# Minibinder design against a DUF3037 domain-containing protein from Duganella

Target sequence: MANSIMTAACHYAIVRFTPFIETGEFANVGVVIFSPDARYFGFKLLSSDFTRVTDFFRTLDAKVVKSTMSSLRDELERLSNLMSQPGTPNRSGIWTELIKPRETMLRFSDSRLVLAQDCQSKLIELYDYYVDHEKARIR

Starting binder: GLDYEKLLELFKKNSEDFKSLPKKLQKKFTKKMKKAIKTKKFKKFIEDQVDFEDPEEGMVLFFNVILKAFLKKENGEKVDGLDYELQSFLN

Backbone model:
Amino acid sequence: MANSIMTAACHYAIVRFTPFIETGEFANVGVVIFSPDARYFGFKLLSSDFTRVTDFFRTLDAKVVKSTMSSLRDELERLSNLMSQPGTPNRSGIWTELIKPRETMLRFSDSRLVLAQDCQSKLIELYDYYVDHEKARIR
Amino acid sequence: GLDYEKLLELFKKNSEDFKSLPKKLQKKFTKKMKKAIKTKKFKKFIEDQVDFEDPEEGMVLFFNVILKAFLKKENGEKVDGLDYELQSFLN
């Protein structure tokens, strides 16, 4: 219980499946979060039911969607392990490099800041808002 | 938008971190922060990049985040990331 941070600033970005750059259309498929003060990096990705992506982007092969998501998951797992090591230098630079614009189907939104007492709880809340639309459902 | 001057004064009144500082540092932070909150760069940063559940309460808490970045600079600490960006608003 020691050293709980009462409130920390967390950087977050939304993972967007953007198969066709020229149309500007995308589906939110995950969230990544980083707090240098709390020494926390976490992520949550859409995992087993990709129909929300494939139903919207009907020309996509479901195998491509699944493999693309799996590849990002593996990358984020390796990054999480790296970020968790006590001596890892320049964690903020690693974050910045992660979220840079990419020429791939998986892209990140601009980074935003949020205040959180617990980064893991905030990650889940952001995922529920942006991907599962728990709080975002509007009449 | 937010009334940043009102919220800065509320922060100064309620923050134990701010009130515990030597008065010289309180004055220095206040002077720099009053200048920063008037700039388009600062206002756009808050509006575009910072999410608040409660905008007024959130901004008051965020002034404390900025204060901590300011103090790192005053103490000669090396910083990067958000702390560096926040310090730049107070130049």
């Amino acid at each position: 219980m020691a050293n709980s941070i009462m409130t920390a600033a967390c950087h977050y970005a939304i993972v967007r499946f953007t198969p066709f750059i020229e149309t500007g259309e995308f589906a939110n498929v995950g969230v990544v979060i980083f707090s240098p003060d709390a020494r926390y990096f976490g992520f949550k990705l859409l995992s087993s039911d990709f129909t929300r992506v494939t139903d919207f982007f009907r020309t996509l092969d479901a195998k491509v969607v699944k493999s693309t998501m799996s590849s990002l998951r593996d990358e984020l797992e390796r990054l999480s392990n790296l970020m968790s090591q006590p001596g890892t230098p320049n964690r903020s630079g690693i974050w910045t490099e992660l979220i840079k614009p990419r020429e791939t189907m998986l892209r990140f939104s601009d980074s935003r800041l949020v205040l959180a007492q617990d980064c893991q709880s905030k990650l889940i809340e952001l995922y529920d808002y942006y991907v599962d639309h728990e709080k975002a459902r509007i009449r | 938008g937010l009334d940043y001057e009102k919220l800065l004064e509320l922060f100064k009144k309620n923050s134990e971190d701010f009130k515990s500082l030597p008065k010289k540092l309180q004055k220095k932070f206040t002077k720099k922060m009053k200048k920063a909150i008037k700039t388009k760069k600062f206002k756009k940063f808050i509006e575009d990049q910072v999410d608040f559940e409660d905008p007024e309460e959130g901004m008051v808490l965020f002034f404390n985040v900025i204060l901590k970045a300011f103090l790192k600079k005053e103490n000669g600490e090396k910083v990067d990331g958000l702390d560096y960006e926040l310090q730049s608003f107070l130049n």

All structures and outcomes here are computed predictions, and real binding may differ.

## The target's Leu113 strand and Asp37

The D51A/F62V variant underperforms the starting design in silico. The binder's loop residue Asp51 hydrogen-bonds to and rests against target Tyr12, forms a salt bridge with Arg112 and pairs its backbone with Leu113. Binder Phe62, in helix 5, grazes target Leu113 and Leu115. The variant cannot be placed reliably, plausibly because alanine lacks the carboxylate, though the smaller Val62 may also contribute.

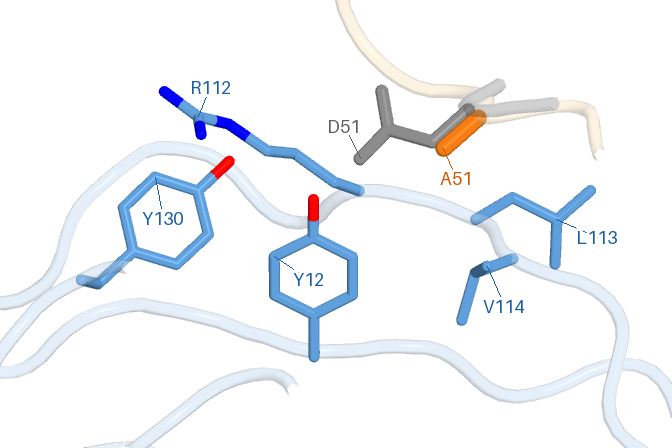
D51A near target Tyr12, Arg112, Leu113 and Val114, with the old side chain gray, the new one orange and target residues blue. Each close-up shows one of several predicted models, with close polar atoms joined by dashes; the text goes by what most predictions agree on, which may be fewer bonds.

L8F/A69K outperforms the starting design in silico and becomes the running best. In binder helix 5, Ala69 has no lasting target contact, whereas Lys69 reaches target Asp37 in a salt bridge. Binder Phe52 also gains contact with target Leu115, and binder Leu82 trades target Leu113 for Phe34 and Ser92. The charge pair is a likely contributor, but Phe8 in helix 1, though off the interface like the leucine before it, could act through the fold.

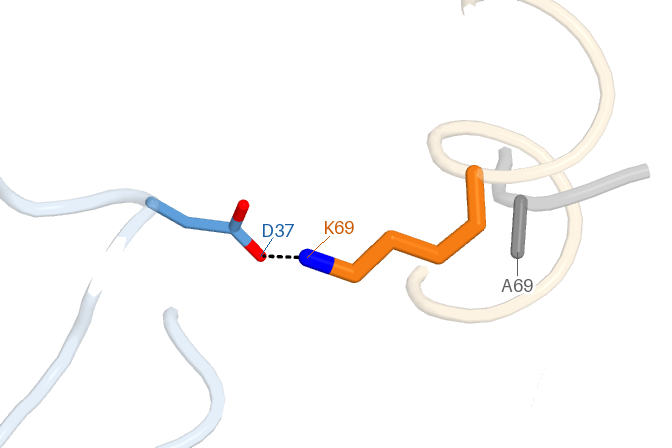
A69K beside target Asp37.

For F45M/V50I, the predicted effect is strongly negative. Binder Phe45 in helix 4 and Val50 in the following loop both brush target Leu113, and Val50 also brushes Arg112. The variant has no dependable placement. Such light contacts explain little, so these side chains may instead help shape the segment that pairs with the target strand.

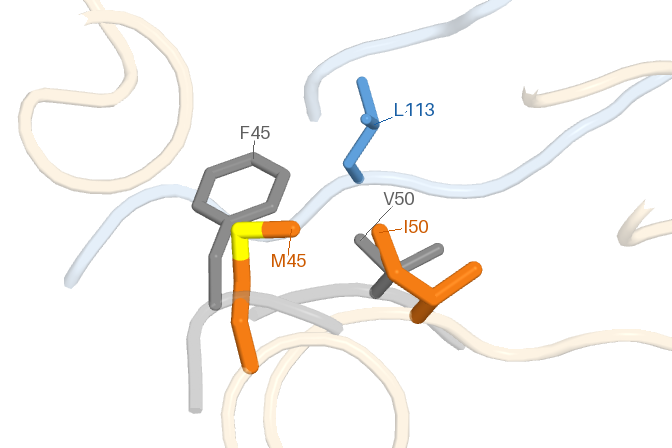
F45M and V50I near target Leu113.

## Helix 5, the target's N-terminal loop and the neighboring strand

L61E/K68R performs about level with the running best in silico. Both original side chains, in binder helix 5, lightly touch target Thr7, and Leu61 also skims Leu115. Glu61 hydrogen-bonds to Thr7 and lies against Leu115, while Arg68 hydrogen-bonds to the Thr7 backbone. The salt bridge from binder Lys72 to target Asp37 disappears, possibly offsetting those gains.

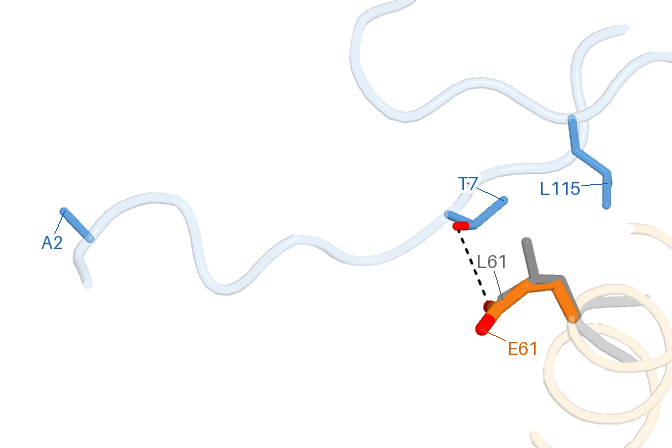
L61E with target Ala2, Thr7 and Leu115.

The predicted effect of L67F/K68R is also neutral. Binder position 67, in helix 5, makes no steady target contact with either side chain. Arg68 again bonds to the target's Thr7 backbone and now leans on Met6. Binder Leu86 gains contact with target Leu113, but binder Phe52 leaves target Leu115 and the Lys72 bridge is lost.

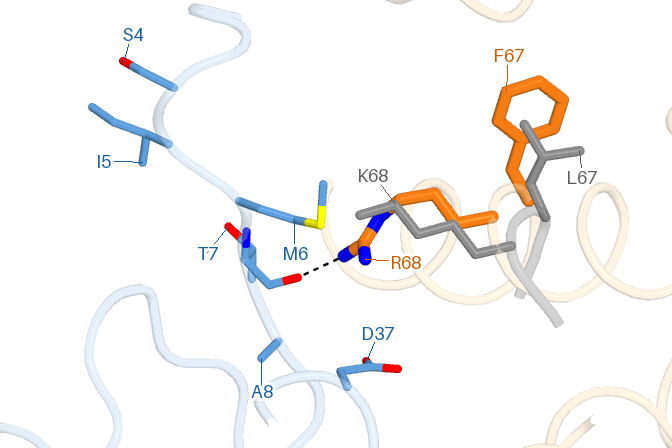
K68R and L67F near target residues Ser4 to Ala8 and Asp37.

Q49N/D51K is expected to hurt badly. In the running best, binder Gln49 and Asp51 both form backbone hydrogen bonds with target Leu113, and Asp51 also engages Tyr12, Arg112 and Val114. No credible complex emerges for the variant. Lysine would face the like-charged Arg112, a plausible reason, although the shorter Asn49 is not tested alone.

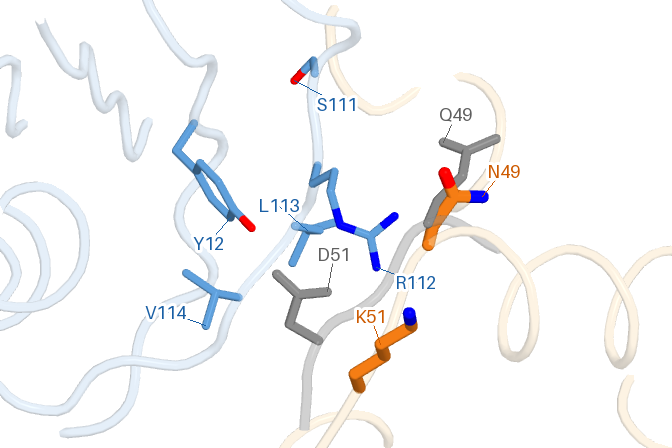
D51K and Q49N, laid onto the earlier design's pose, near target Tyr12, Arg112, Leu113 and Val114.

L61V/K72M underperforms in silico. In binder helix 5, Val61 sits more firmly against target Thr7 and Leu115 than leucine does, while the uncharged Met72 gives up the salt bridge to target Asp37. Earlier variants lose that bridge without a net cost, so it is an incomplete explanation. Valine's poorer fit to helical geometry may matter too.

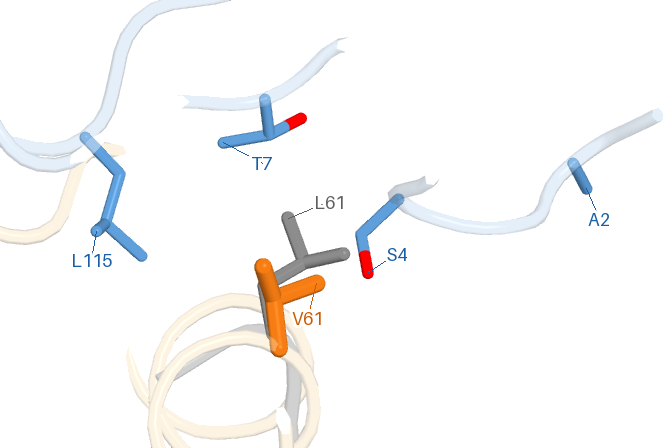
L61V with target Ala2, Ser4, Thr7 and Leu115.

L10I/K68R is expected to make little difference. Binder position 10, in helix 1, stays off the interface. Arg68 again turns lysine's glancing contact with target Thr7 into a hydrogen bond to its backbone, which brings no evident gain.

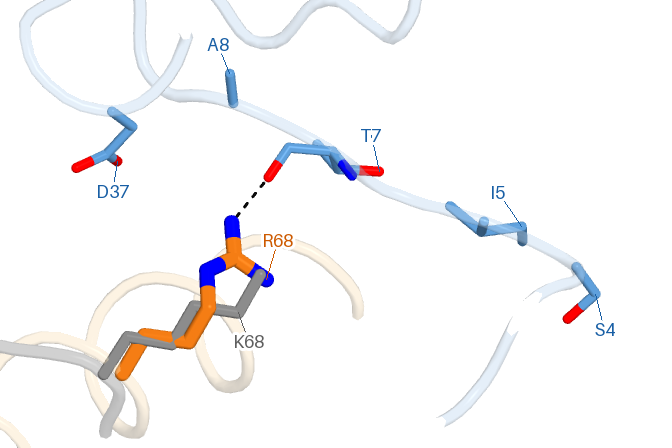
K68R near target Ser4, Ile5, Thr7, Ala8 and Asp37.

The predicted effect of L21A/K68R is positive, and both mutations enter the running best. Binder loop position 21 has no persistent target contact before or after. Arg68 only grazes target Met6 and Thr7 here, and binder Lys72 loses its bridge to target Asp37, so the contacts do not explain the gain. The neutral results of the other K68R variants hint at an indirect role for L21A, but it is never tested alone.

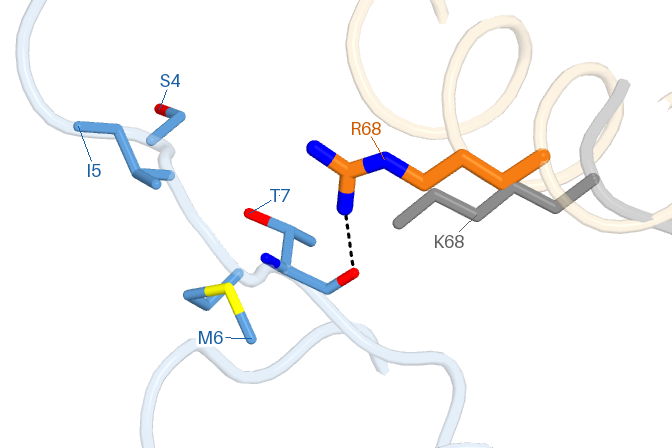
K68R beside target Ser4, Ile5, Met6 and Thr7.

## The target's Phe34 patch and residues 112–115

E57P/L82Y is expected to hurt. Leu82, in binder helix 6, nestles among target His11, Phe34, Pro36, Ser92 and Trp95. Tyr82 loses Pro36, keeps the others and adds a hydrogen bond to Ser92 involving the backbone. Binder Phe45 and Phe52 lose their contacts with target Leu113 and Leu115, respectively. The larger ring may shift the binder, or proline may disturb helix 5, although position 57 stays clear of the target.

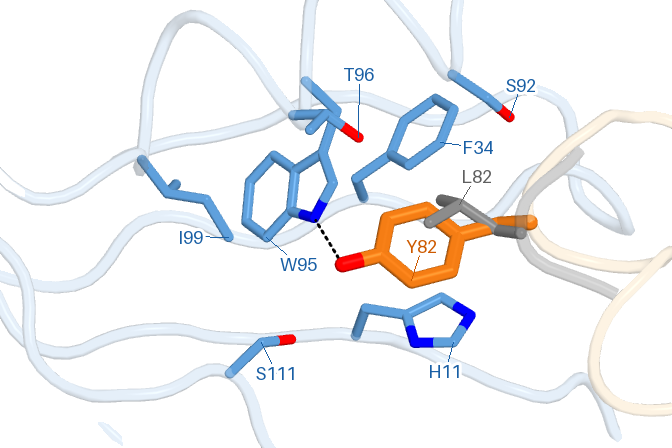
L82Y among target His11, Phe34, Ser92 and Trp95.

Q49E/K69P underperforms by a wide margin in silico. Binder Glu49 keeps the backbone hydrogen bond to target Leu113, but Pro69 abandons the salt bridge with target Asp37. Binder Arg68 takes up that bridge, while binder Phe45 leaves target Leu113. Since Asp37 still has a partner, distortion of helix 5 by proline is a reasonable suspect, though the new charge at position 49 may share the blame.

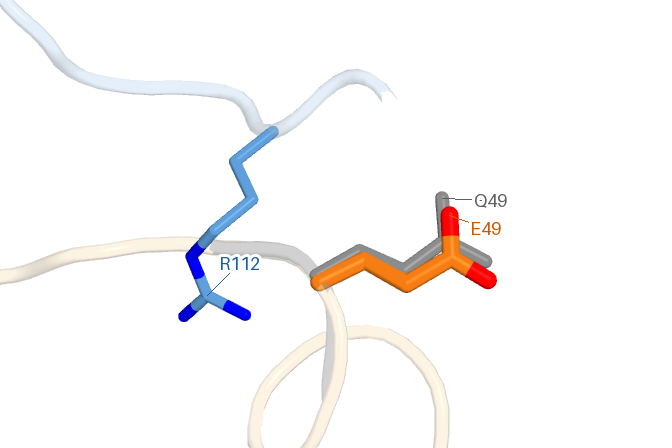
Q49E near target Arg112.

The predicted effect of V60S/F62V is strongly negative. In binder helix 5, Val60 has no stable target contact, while Phe62 now rests on target Leu115. The variant's position on the target is uncertain. Valine probably cannot cover the nonpolar surface that the ring does, and a polar Ser60 could loosen the binder's own packing.

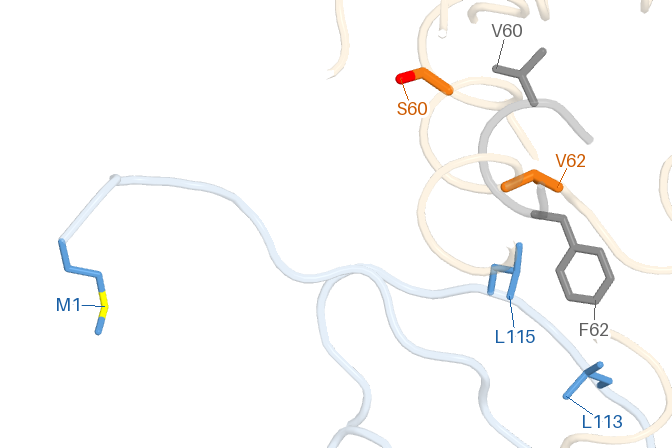
F62V and V60S near target Met1, Leu113 and Leu115.

Q49L/F52M is expected to hurt substantially. Binder Leu49 exchanges the backbone hydrogen bond to target Leu113 for side-chain contact with Leu113, Val114 and Leu115, and Met52 loses the hold that Phe52 has on Leu115. The binder shifts, bringing its Leu61 against target Thr7 and Leu115 and its Val65 against target Ala8. Meanwhile binder Asp48 and Asp51 lose their hydrogen bonds to target Arg112 and Tyr12, and binder Val50 leaves target Leu113. The added nonpolar contact appears to be a poor substitute for strand pairing.

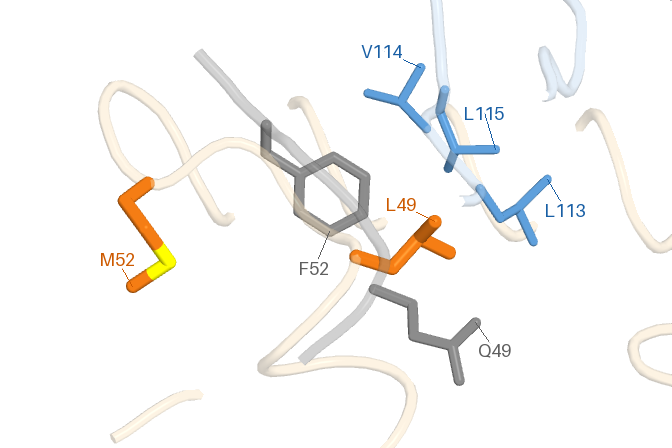
Q49L and F52M with target Leu113, Val114 and Leu115, the old binder laid onto the new pose.

Q49G/F62V falls far below the running best in silico. It alters both the binder's backbone link to target Leu113 and its ring against Leu115, and no trustworthy arrangement results. Glycine can still make backbone hydrogen bonds, but its flexibility may unsettle the end of helix 4. The poor showing of every F62V variant also casts suspicion on losing the ring.

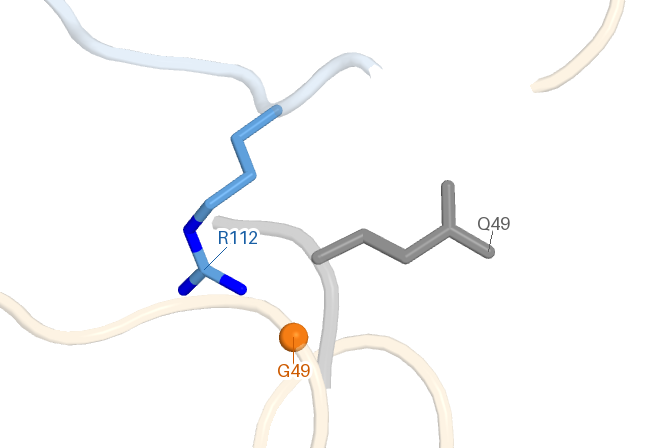
Q49G, laid onto the earlier design's pose, near target Arg112.

## The binder's periphery and the face of helix 5

K24D/Q87L outperforms the running best by a wide margin in silico and replaces it. Neither binder position, 24 in helix 3 or 87 in helix 6, has a steady target contact before or after. Binder Phe45 even loses contact with target Leu113, as does binder Leu82 with target Trp95. The contacts leave the gain unexplained, and an effect on the binder's fold or charge balance is only a possibility.

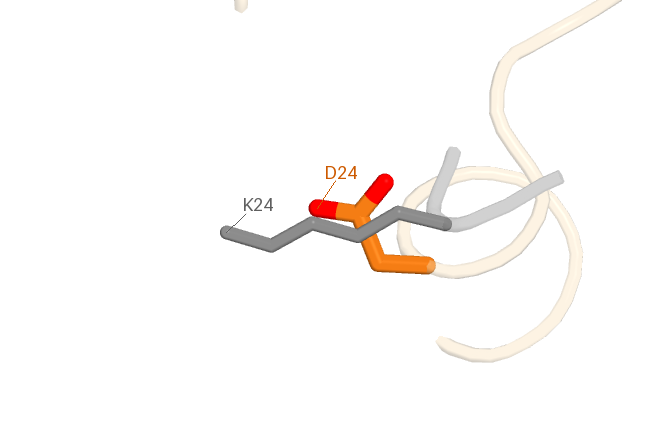
K24D, with no target residue close enough to be drawn.

For F62H/V65E, the predicted effect is sharply negative. In the running best, binder Phe62 covers target Leu113 and Leu115, and binder Val65 sits against target Thr7. The variant yields no reliable complex. A more polar ring and a charged glutamate probably suit this close-packed face of helix 5 poorly, though their effects cannot be separated.

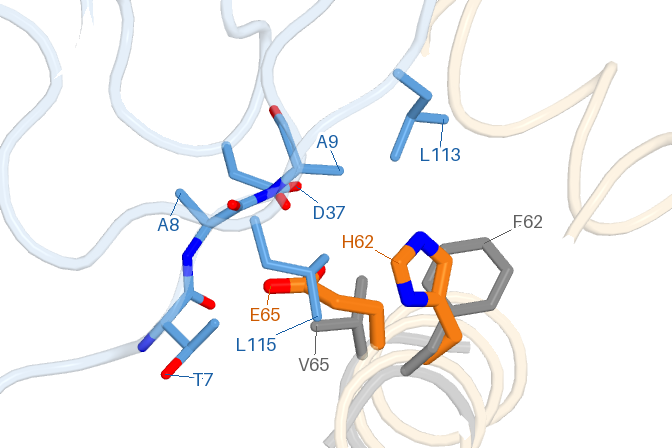
F62H and V65E, laid onto the earlier design's pose, near target Thr7, Ala8, Ala9, Asp37, Leu113 and Leu115.

## What the target wants from a binder

The best design overall carries L8F/L21A/K24D/K68R/A69K/Q87L. It far outperforms the start in silico, and its interface is predicted with confidence.

Final binder: GLDYEKLFELFKKNSEDFKSAPKDLQKKFTKKMKKAIKTKKFKKFIEDQVDFEDPEEGMVLFFNVILRKFLKKENGEKVDGLDYELLSFLN

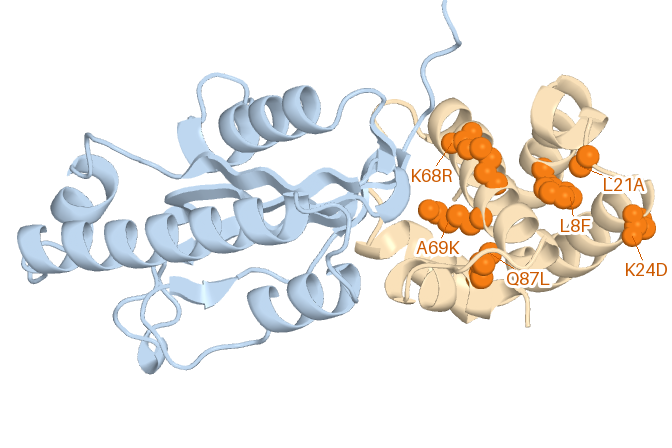
The final complex, with the target pale blue, the binder pale orange and side chains that differ from the start as orange spheres.

The predictions favor a binder whose residues 48–51 hydrogen-bond along the target's Arg112–Leu113 strand, with glutamine retained at 49 and aspartate at 51 to meet target Tyr12 and Arg112. Target Leu113 and Leu115 suit nonpolar cover, supplied by binder Val50, Phe52 and Phe62. A compact nonpolar Val65 meets target Thr7, and Leu82 fits the patch formed by target His11, Phe34, Pro36 and Ser92.

Around this core, the favored design pairs binder Lys69 with target Asp37, binder Glu53 with target Lys122, and binder Asp80 with target Ser92. Binder Arg68 reaches target Met6 and Thr7, with no clear benefit of its own. Binder Glu53 and Asp83 remain near the like-charged target Glu125 and Asp37, respectively, and no variant tests relieving this. Positions away from the target also deserve attention, since the largest predicted gain comes from there.

Because all mutations come in pairs, the cautions are inferences. The predictions argue against removing or reversing the charge at binder position 51, disturbing positions 49–52, shrinking Phe62, making the 62/65 face polar, enlarging Leu82 or putting proline into helix 5.